User: The target is the transcription regulator PadR N-terminal domain-containing protein from bacteria.

Target sequence: MTTGQIAREIHLAFWKVHILHHAEERPIYGQWLLEELRRHGFHVSPGTLYPLLARMSADGWLRAASRSKAPASPKARREFVLTARGARALTELRQQVDELHREVVREAKTKR

Starting binder: MSEEDITEEEIKETLEKIAELFARLEREGGGEKTIREYAEGMREMLRFMSKNPKKASEVLERAEKQ

In silico complex, binder last:
Amino acid sequence: MTTGQIAREIHLAFWKVHILHHAEERPIYGQWLLEELRRHGFHVSPGTLYPLLARMSADGWLRAASRSKAPASPKARREFVLTARGARALTELRQQVDELHREVVREAKTKR
Amino acid sequence: MSEEDITEEEIKETLEKIAELFARLEREGGGEKTIREYAEGMREMLRFMSKNPKKASEVLERAEKQ
Repeated sequence: MTTGQIAREIHLAFWKVHILHHAEERPIYGQWLLEELRRHGFHVSPGTLYPLLARMSADGWLRAASRSKAPASPKARREFVLTARGARALTELRQQVDELHREVVREAKTKR
Repeated sequence: MSEEDITEEEIKETLEKIAELFARLEREGGGEKTIREYAEGMREMLRFMSKNPKKASEVLERAEKQ
């Protein structure tokens, strides 16, 4: 794997976590998320982000919850909300982060 | 022993293993096992980056420029 491919996969993983986190609070959409990721220093393009959202929806982590019943605005079609499955994934991720935090503190003290 | 001077090659190799995991999980789709493996991979990635925060960020940023 090239360094560029490595960076891409790592960044996609971070982006998935950010997407799940924000979808818990409110519906999300691509333009806002592009700005949010860029604010954190990631170089992300619409050509990468929109397919990622579609894949997360196809995998059942998100679902389109925008007003597809009332398509008054094309941008409304692209809103996504967290599913129950996505919420379980977010819970698992948070548990692993908490476990890591405890391990890092413990390892610093015991020097194993 | 402090390993703050880990080489770029070692950083790349570790990140590559994690990236390969994420790529495999992407291909396999979204089963319950996939959720757990994804969370474990994120933990491993964060553990590695927390030990080497500046170097890991530099490697990833440089790769984006290429």

Reply: Every structure and binding outcome here comes from computation rather than experiment.

User: What does E26V/G31P do to the binder?

Reply: The modelled interaction gets weaker, and the mutant has no reliable placement. Valine cannot keep the salt bridges from helix 1's Glu26 to target Lys16 and Arg55, while proline may strain the loop near target Arg85.

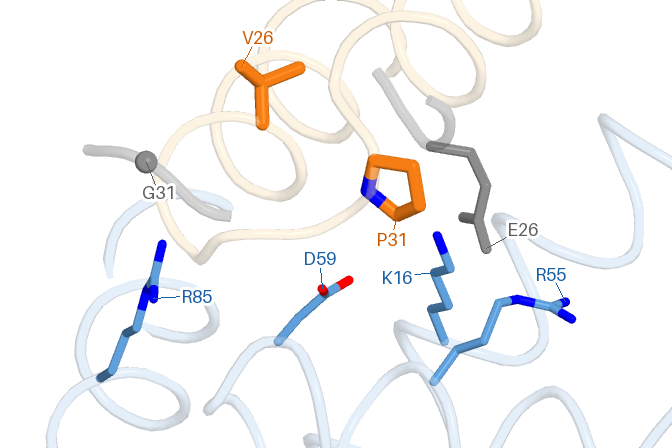
E26V/G31P overlaid on the earlier pose, with old side chains gray, new ones orange, and target Lys16, Arg55 and Arg85 blue. These views use one predicted model apiece and draw its polar contacts as dashes; the description keeps to bonds found in a majority of the models.

User: And G31E/Y38Q?

Reply: This pair weakens the modelled interaction, leaving the pose uncertain. Tyr38 on helix 2 lies against target Ala13, Lys16 and Trp61. Polar glutamine may fill that space poorly, though losing the loop glycine could also matter.

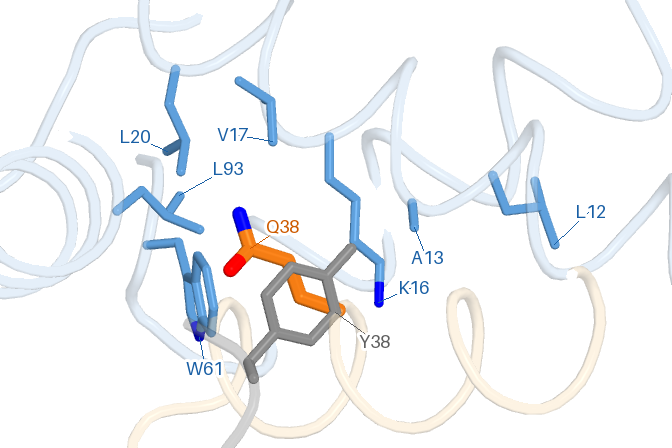
Y38Q overlaid near target Ala13, Lys16 and Trp61.

User: What about I35A/Y38L?

Reply: The predicted interaction is weaker, with no dependable pose. Ile35 on helix 2 normally meets target Trp61, Arg85, Ala89 and Glu92, so shrinking both side chains probably leaves a gap around that tryptophan.

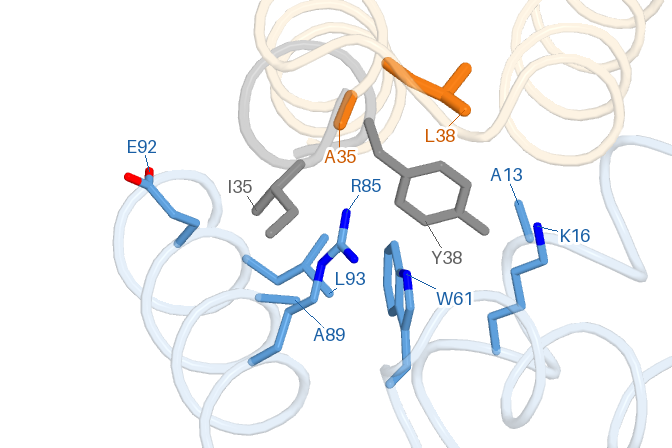
I35A/Y38L overlaid near target Trp61, Ala89 and Leu93.

User: How does M45V/A63H fare?

Reply: The modelled interaction is about the same, so the starting binder remains the running best. On helix 2, Val45 keeps target Phe14 but loses Ile10. On helix 3, His63 trades target Thr3 for Gly4 and Ala7. Binder Ala23 also leaves target Glu9. Gains and losses may cancel.

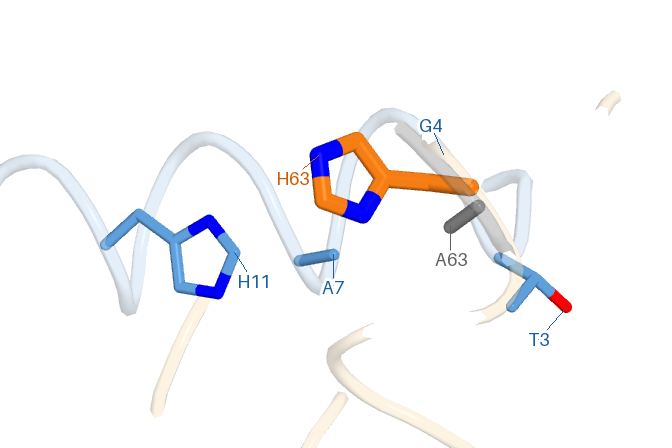
A63H beside target Thr3, Gly4 and Ala7.

User: What happens with E20K/G31S/L46M?

Reply: The modelled interaction gets stronger, making this the running best. Met46 on helix 2 keeps target Leu100 and exchanges Phe14 for Val97, perhaps fitting better through its flexibility. Lys20 on helix 1 still meets target Met1, and the loop's Ser31 has no persistent contact. No single mutation can take the credit.

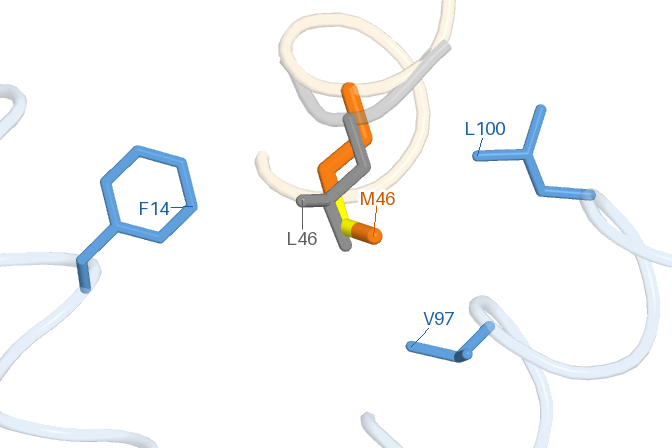
L46M among target Phe14, Val97 and Leu100.

User: And K12R/I35V?

Reply: A weaker modelled interaction results. Arg12 on helix 1 gains hydrogen bonds to target Thr3 and the Met1 backbone, but the shorter Val35 loses target Arg85 and Glu92. The lost packing may outweigh the new bonds.

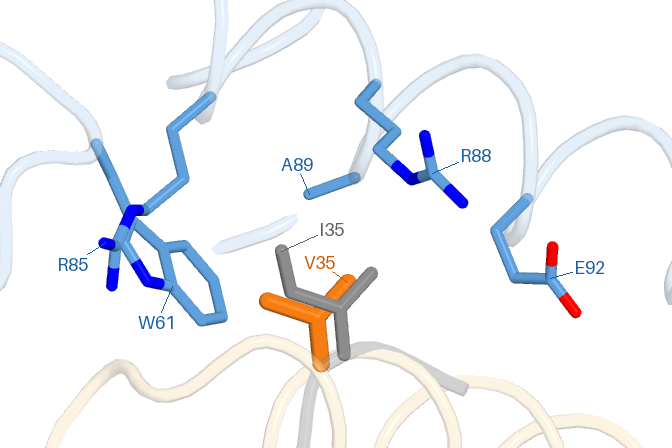
I35V beside target Trp61, Arg85, Ala89 and Glu92.

User: What does K20E/Y38F/E44D do?

Reply: It makes the modelled interaction far weaker, and the pose is unresolved. Phenylalanine lacks the hydroxyl of Tyr38, which in the running best hydrogen-bonds to target Ala13's backbone. K20E reverses a charge beside target Met1, while binder Glu44 has no steady contact to lose. Their effects cannot be separated here.

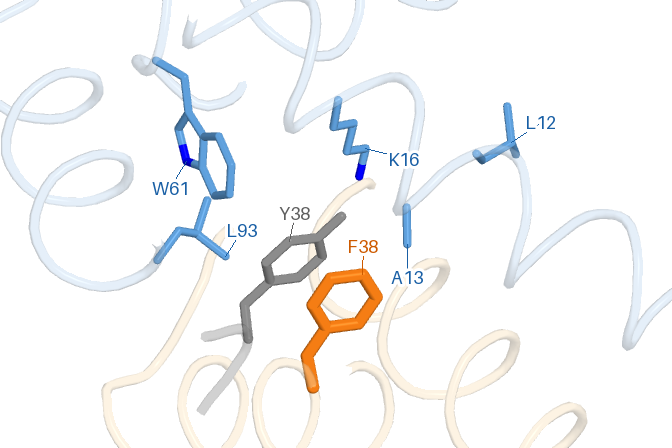
Y38F overlaid near target Ala13, Trp61 and Leu93.

User: How about V59F/E64Q?

Reply: The predicted interaction strengthens, and this mutant becomes the running best. On helix 3, Val59 only grazes target Thr3, whereas the larger Phe59 rests against Thr3 and Ile6. Gln64 keeps target His11 and adds His43, and binder Lys12 settles against target Thr3. Broader packing plausibly explains the gain.

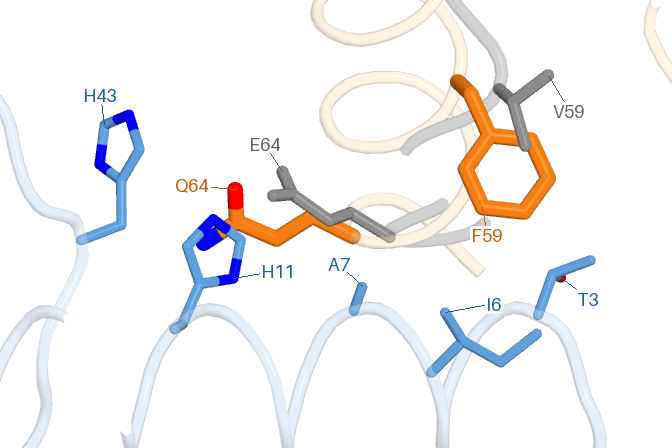
V59F/E64Q with target Thr3, Ile6, His11 and His43.

User: And K20R/Y38L?

Reply: The modelled interaction becomes much weaker, without a trustworthy pose. Arginine preserves the charge near target Met1, so suspicion falls on leucine, which may not replace an aromatic ring against target Ala13, Lys16 and Trp61.

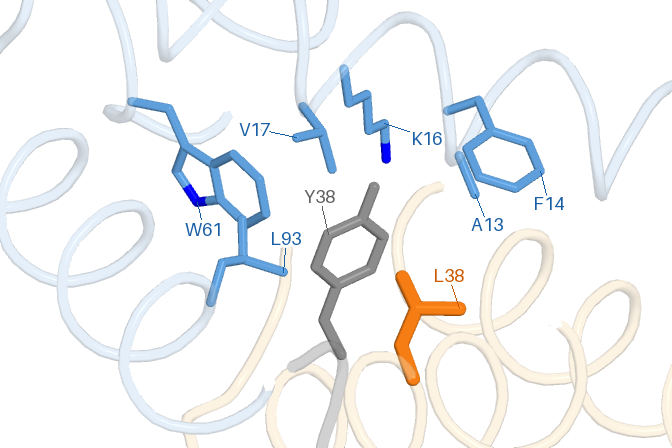
Y38L overlaid near target Ala13, Lys16 and Trp61.

User: What comes of E32L/R43S?

Reply: A far weaker interaction is predicted. On helix 2, Leu32 still touches target Arg88 but loses the salt bridge. Ser43 stays against target Gln96, without arginine's hydrogen bond to it or salt bridges to Glu99 and Glu103. Charge pairing appears important here.

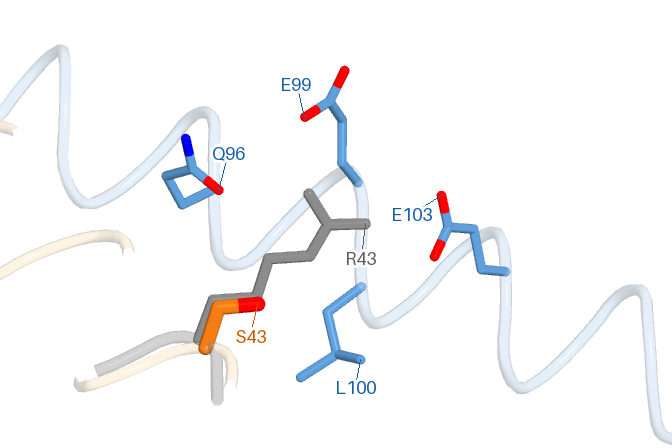
R43S facing target Gln96, Glu99 and Glu103.

User: What about A19K/A63H?

Reply: The modelled interaction weakens sharply, and no clear pose emerges. Ala19 on helix 1 nestles against target Met1, Ile6 and Glu9, where lysine may be too large. A63H, near target Thr3, appears in an earlier neutral mutant, making A19K the likelier cause.

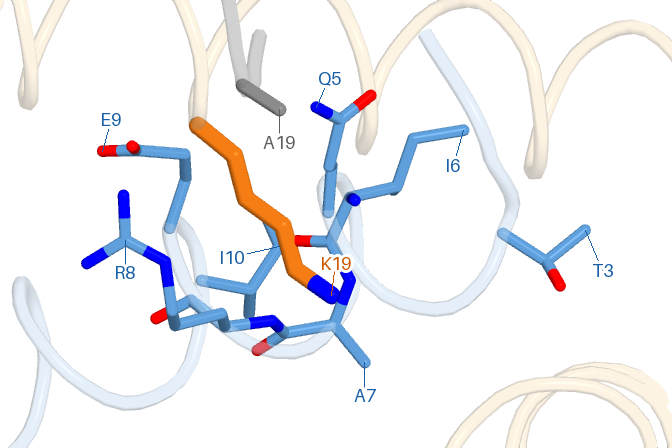
A19K overlaid near target Ile6, Glu9 and Ile10.

User: And I35R/R47K?

Reply: The predicted interaction is far weaker, with the placement uncertain. Arg35 would bring a long, charged chain to the patch around target Trp61 and Ala89, close to positive Arg85. That seems more disruptive than exchanging binder Arg47 for another cation beside target Leu100 and Glu103.

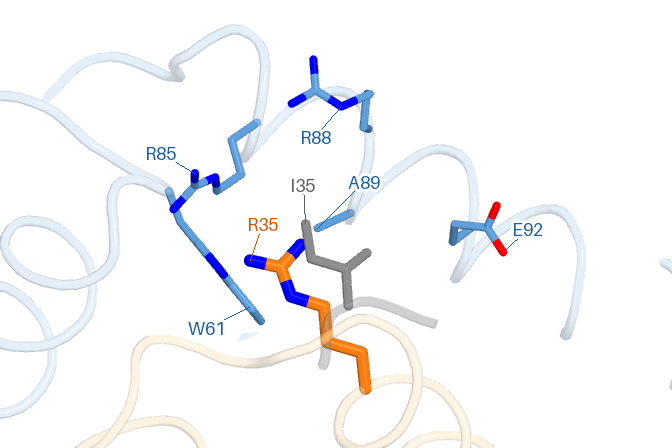
I35R overlaid near target Trp61, Arg85 and Ala89.

User: How does E26I/Q64A do?

Reply: It greatly weakens the modelled interaction, leaving no reliable pose. Isoleucine removes a like charge near target Asp59, but also the means to pair with Lys16 and Arg55. Ala64 is probably too short to span target His11 and His43.

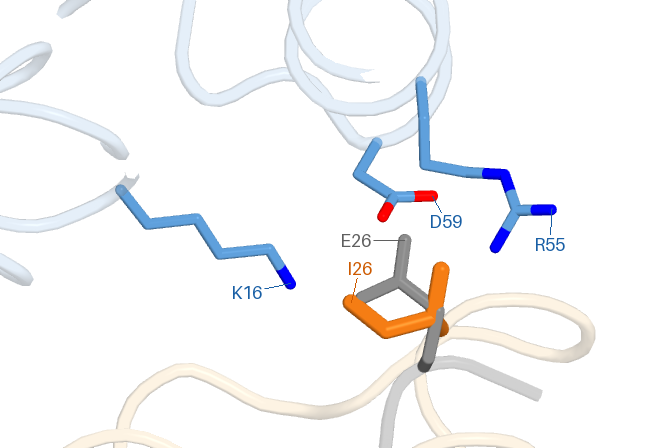
E26I overlaid near target Lys16, Arg55 and Asp59.

User: What happens with K12L/K20E?

Reply: The modelled interaction gets weaker. Leu12 keeps target Ile6 but loses Thr3, which may contribute. Glu20 still touches target Met1, so the contacts do not reveal what the charge reversal does.

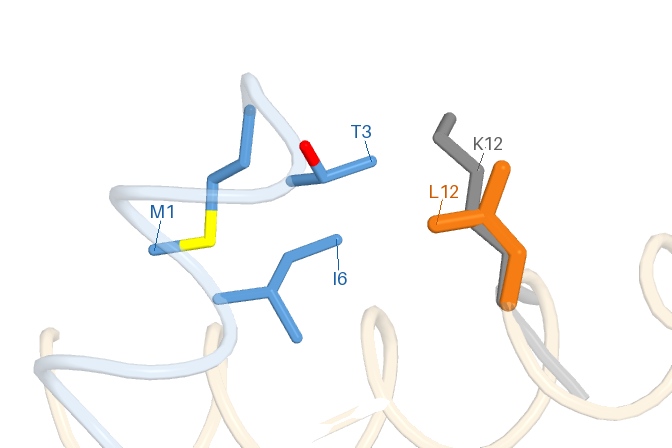
K12L beside target Met1, Thr3 and Ile6.

User: And M45F/M46F/R47K?

Reply: These leave the modelled interaction much weaker. Phe45 and Lys47 keep their predecessors' partners, while Phe46 trades target Val97 for Phe14. Nearby, binder Met42 loses target Ala13 and Val17, and binder Arg43 loses its hydrogen bond to target Gln96. The bulky rings may displace helix 2.

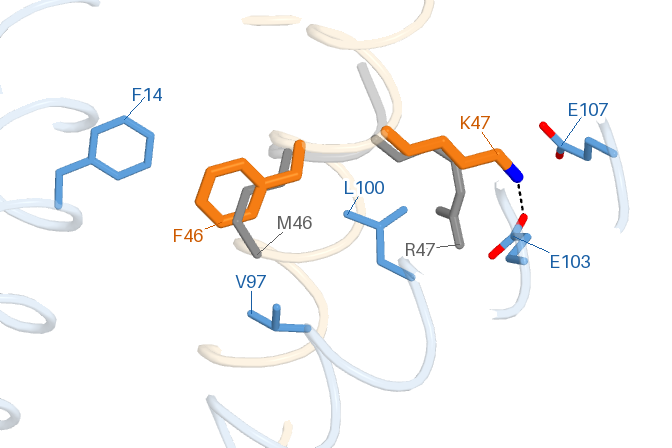
M46F/R47K with target Phe14, Val97, Leu100 and Glu103.

User: What does E32D/Y38F do?

Reply: The modelled interaction grows stronger, giving a new running best. Asp32 retains the salt bridge to target Arg88. Phe38 keeps target Ala13, Lys16 and Trp61 and adds Val17 and Leu93, suggesting that a nonpolar ring suits this pocket. The earlier loss with Y38F may therefore reflect its companion mutations or its different background.

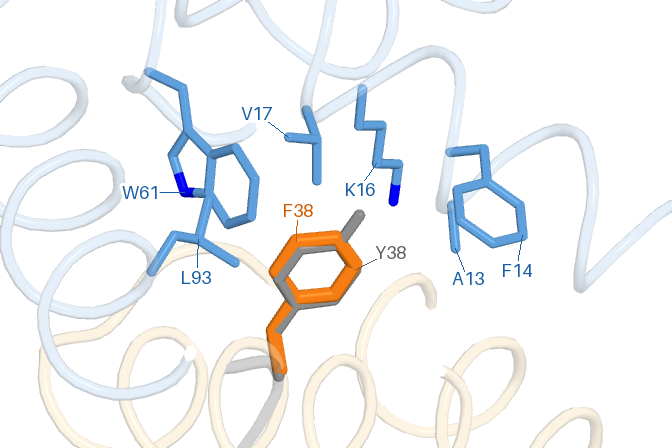
Y38F among target Ala13, Lys16, Val17, Trp61 and Leu93.

User: Which design is best overall?

Reply: The one carrying E20K/G31S/E32D/Y38F/L46M/V59F/E64Q. Its modelled interaction is far stronger than the starting binder's, and its interface is confidently predicted.

Final binder: MSEEDITEEEIKETLEKIAKLFARLEREGGSDKTIREFAEGMREMMRFMSKNPKKASEFLERAQKQ

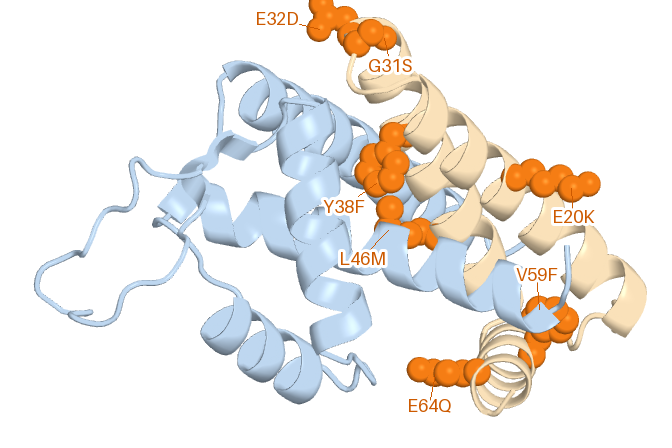
The final complex, with the target pale blue, the binder pale orange and side chains that differ from the start as orange spheres.

User: What does this target want from a binder?

Reply: The predictions favor a hydrophobic face on helix 2, although every mutant combines changes, so individual preferences are inferred. That face has Ile35 and an aromatic residue 38 around target Trp61, with flexible methionines at 42, 45 and 46 along the surface bearing target Phe14, Val17 and Val97.

Around it, they favor complementary charges: acids at binder positions 26 and 32 for target Arg55 and Arg88, and arginines at 43 and 47 for the target's Glu99 and Glu103 patch. Near the target's N terminus, they favor small Ala19, lysines at 12 and 20, and aromatic Phe59, with polar Gln64 reaching target His11 and His43.

They disfavor removing the salt bridges, shrinking or charging binder position 35, losing the ring at 38, enlarging 19, or crowding 45 and 46 with phenylalanines together.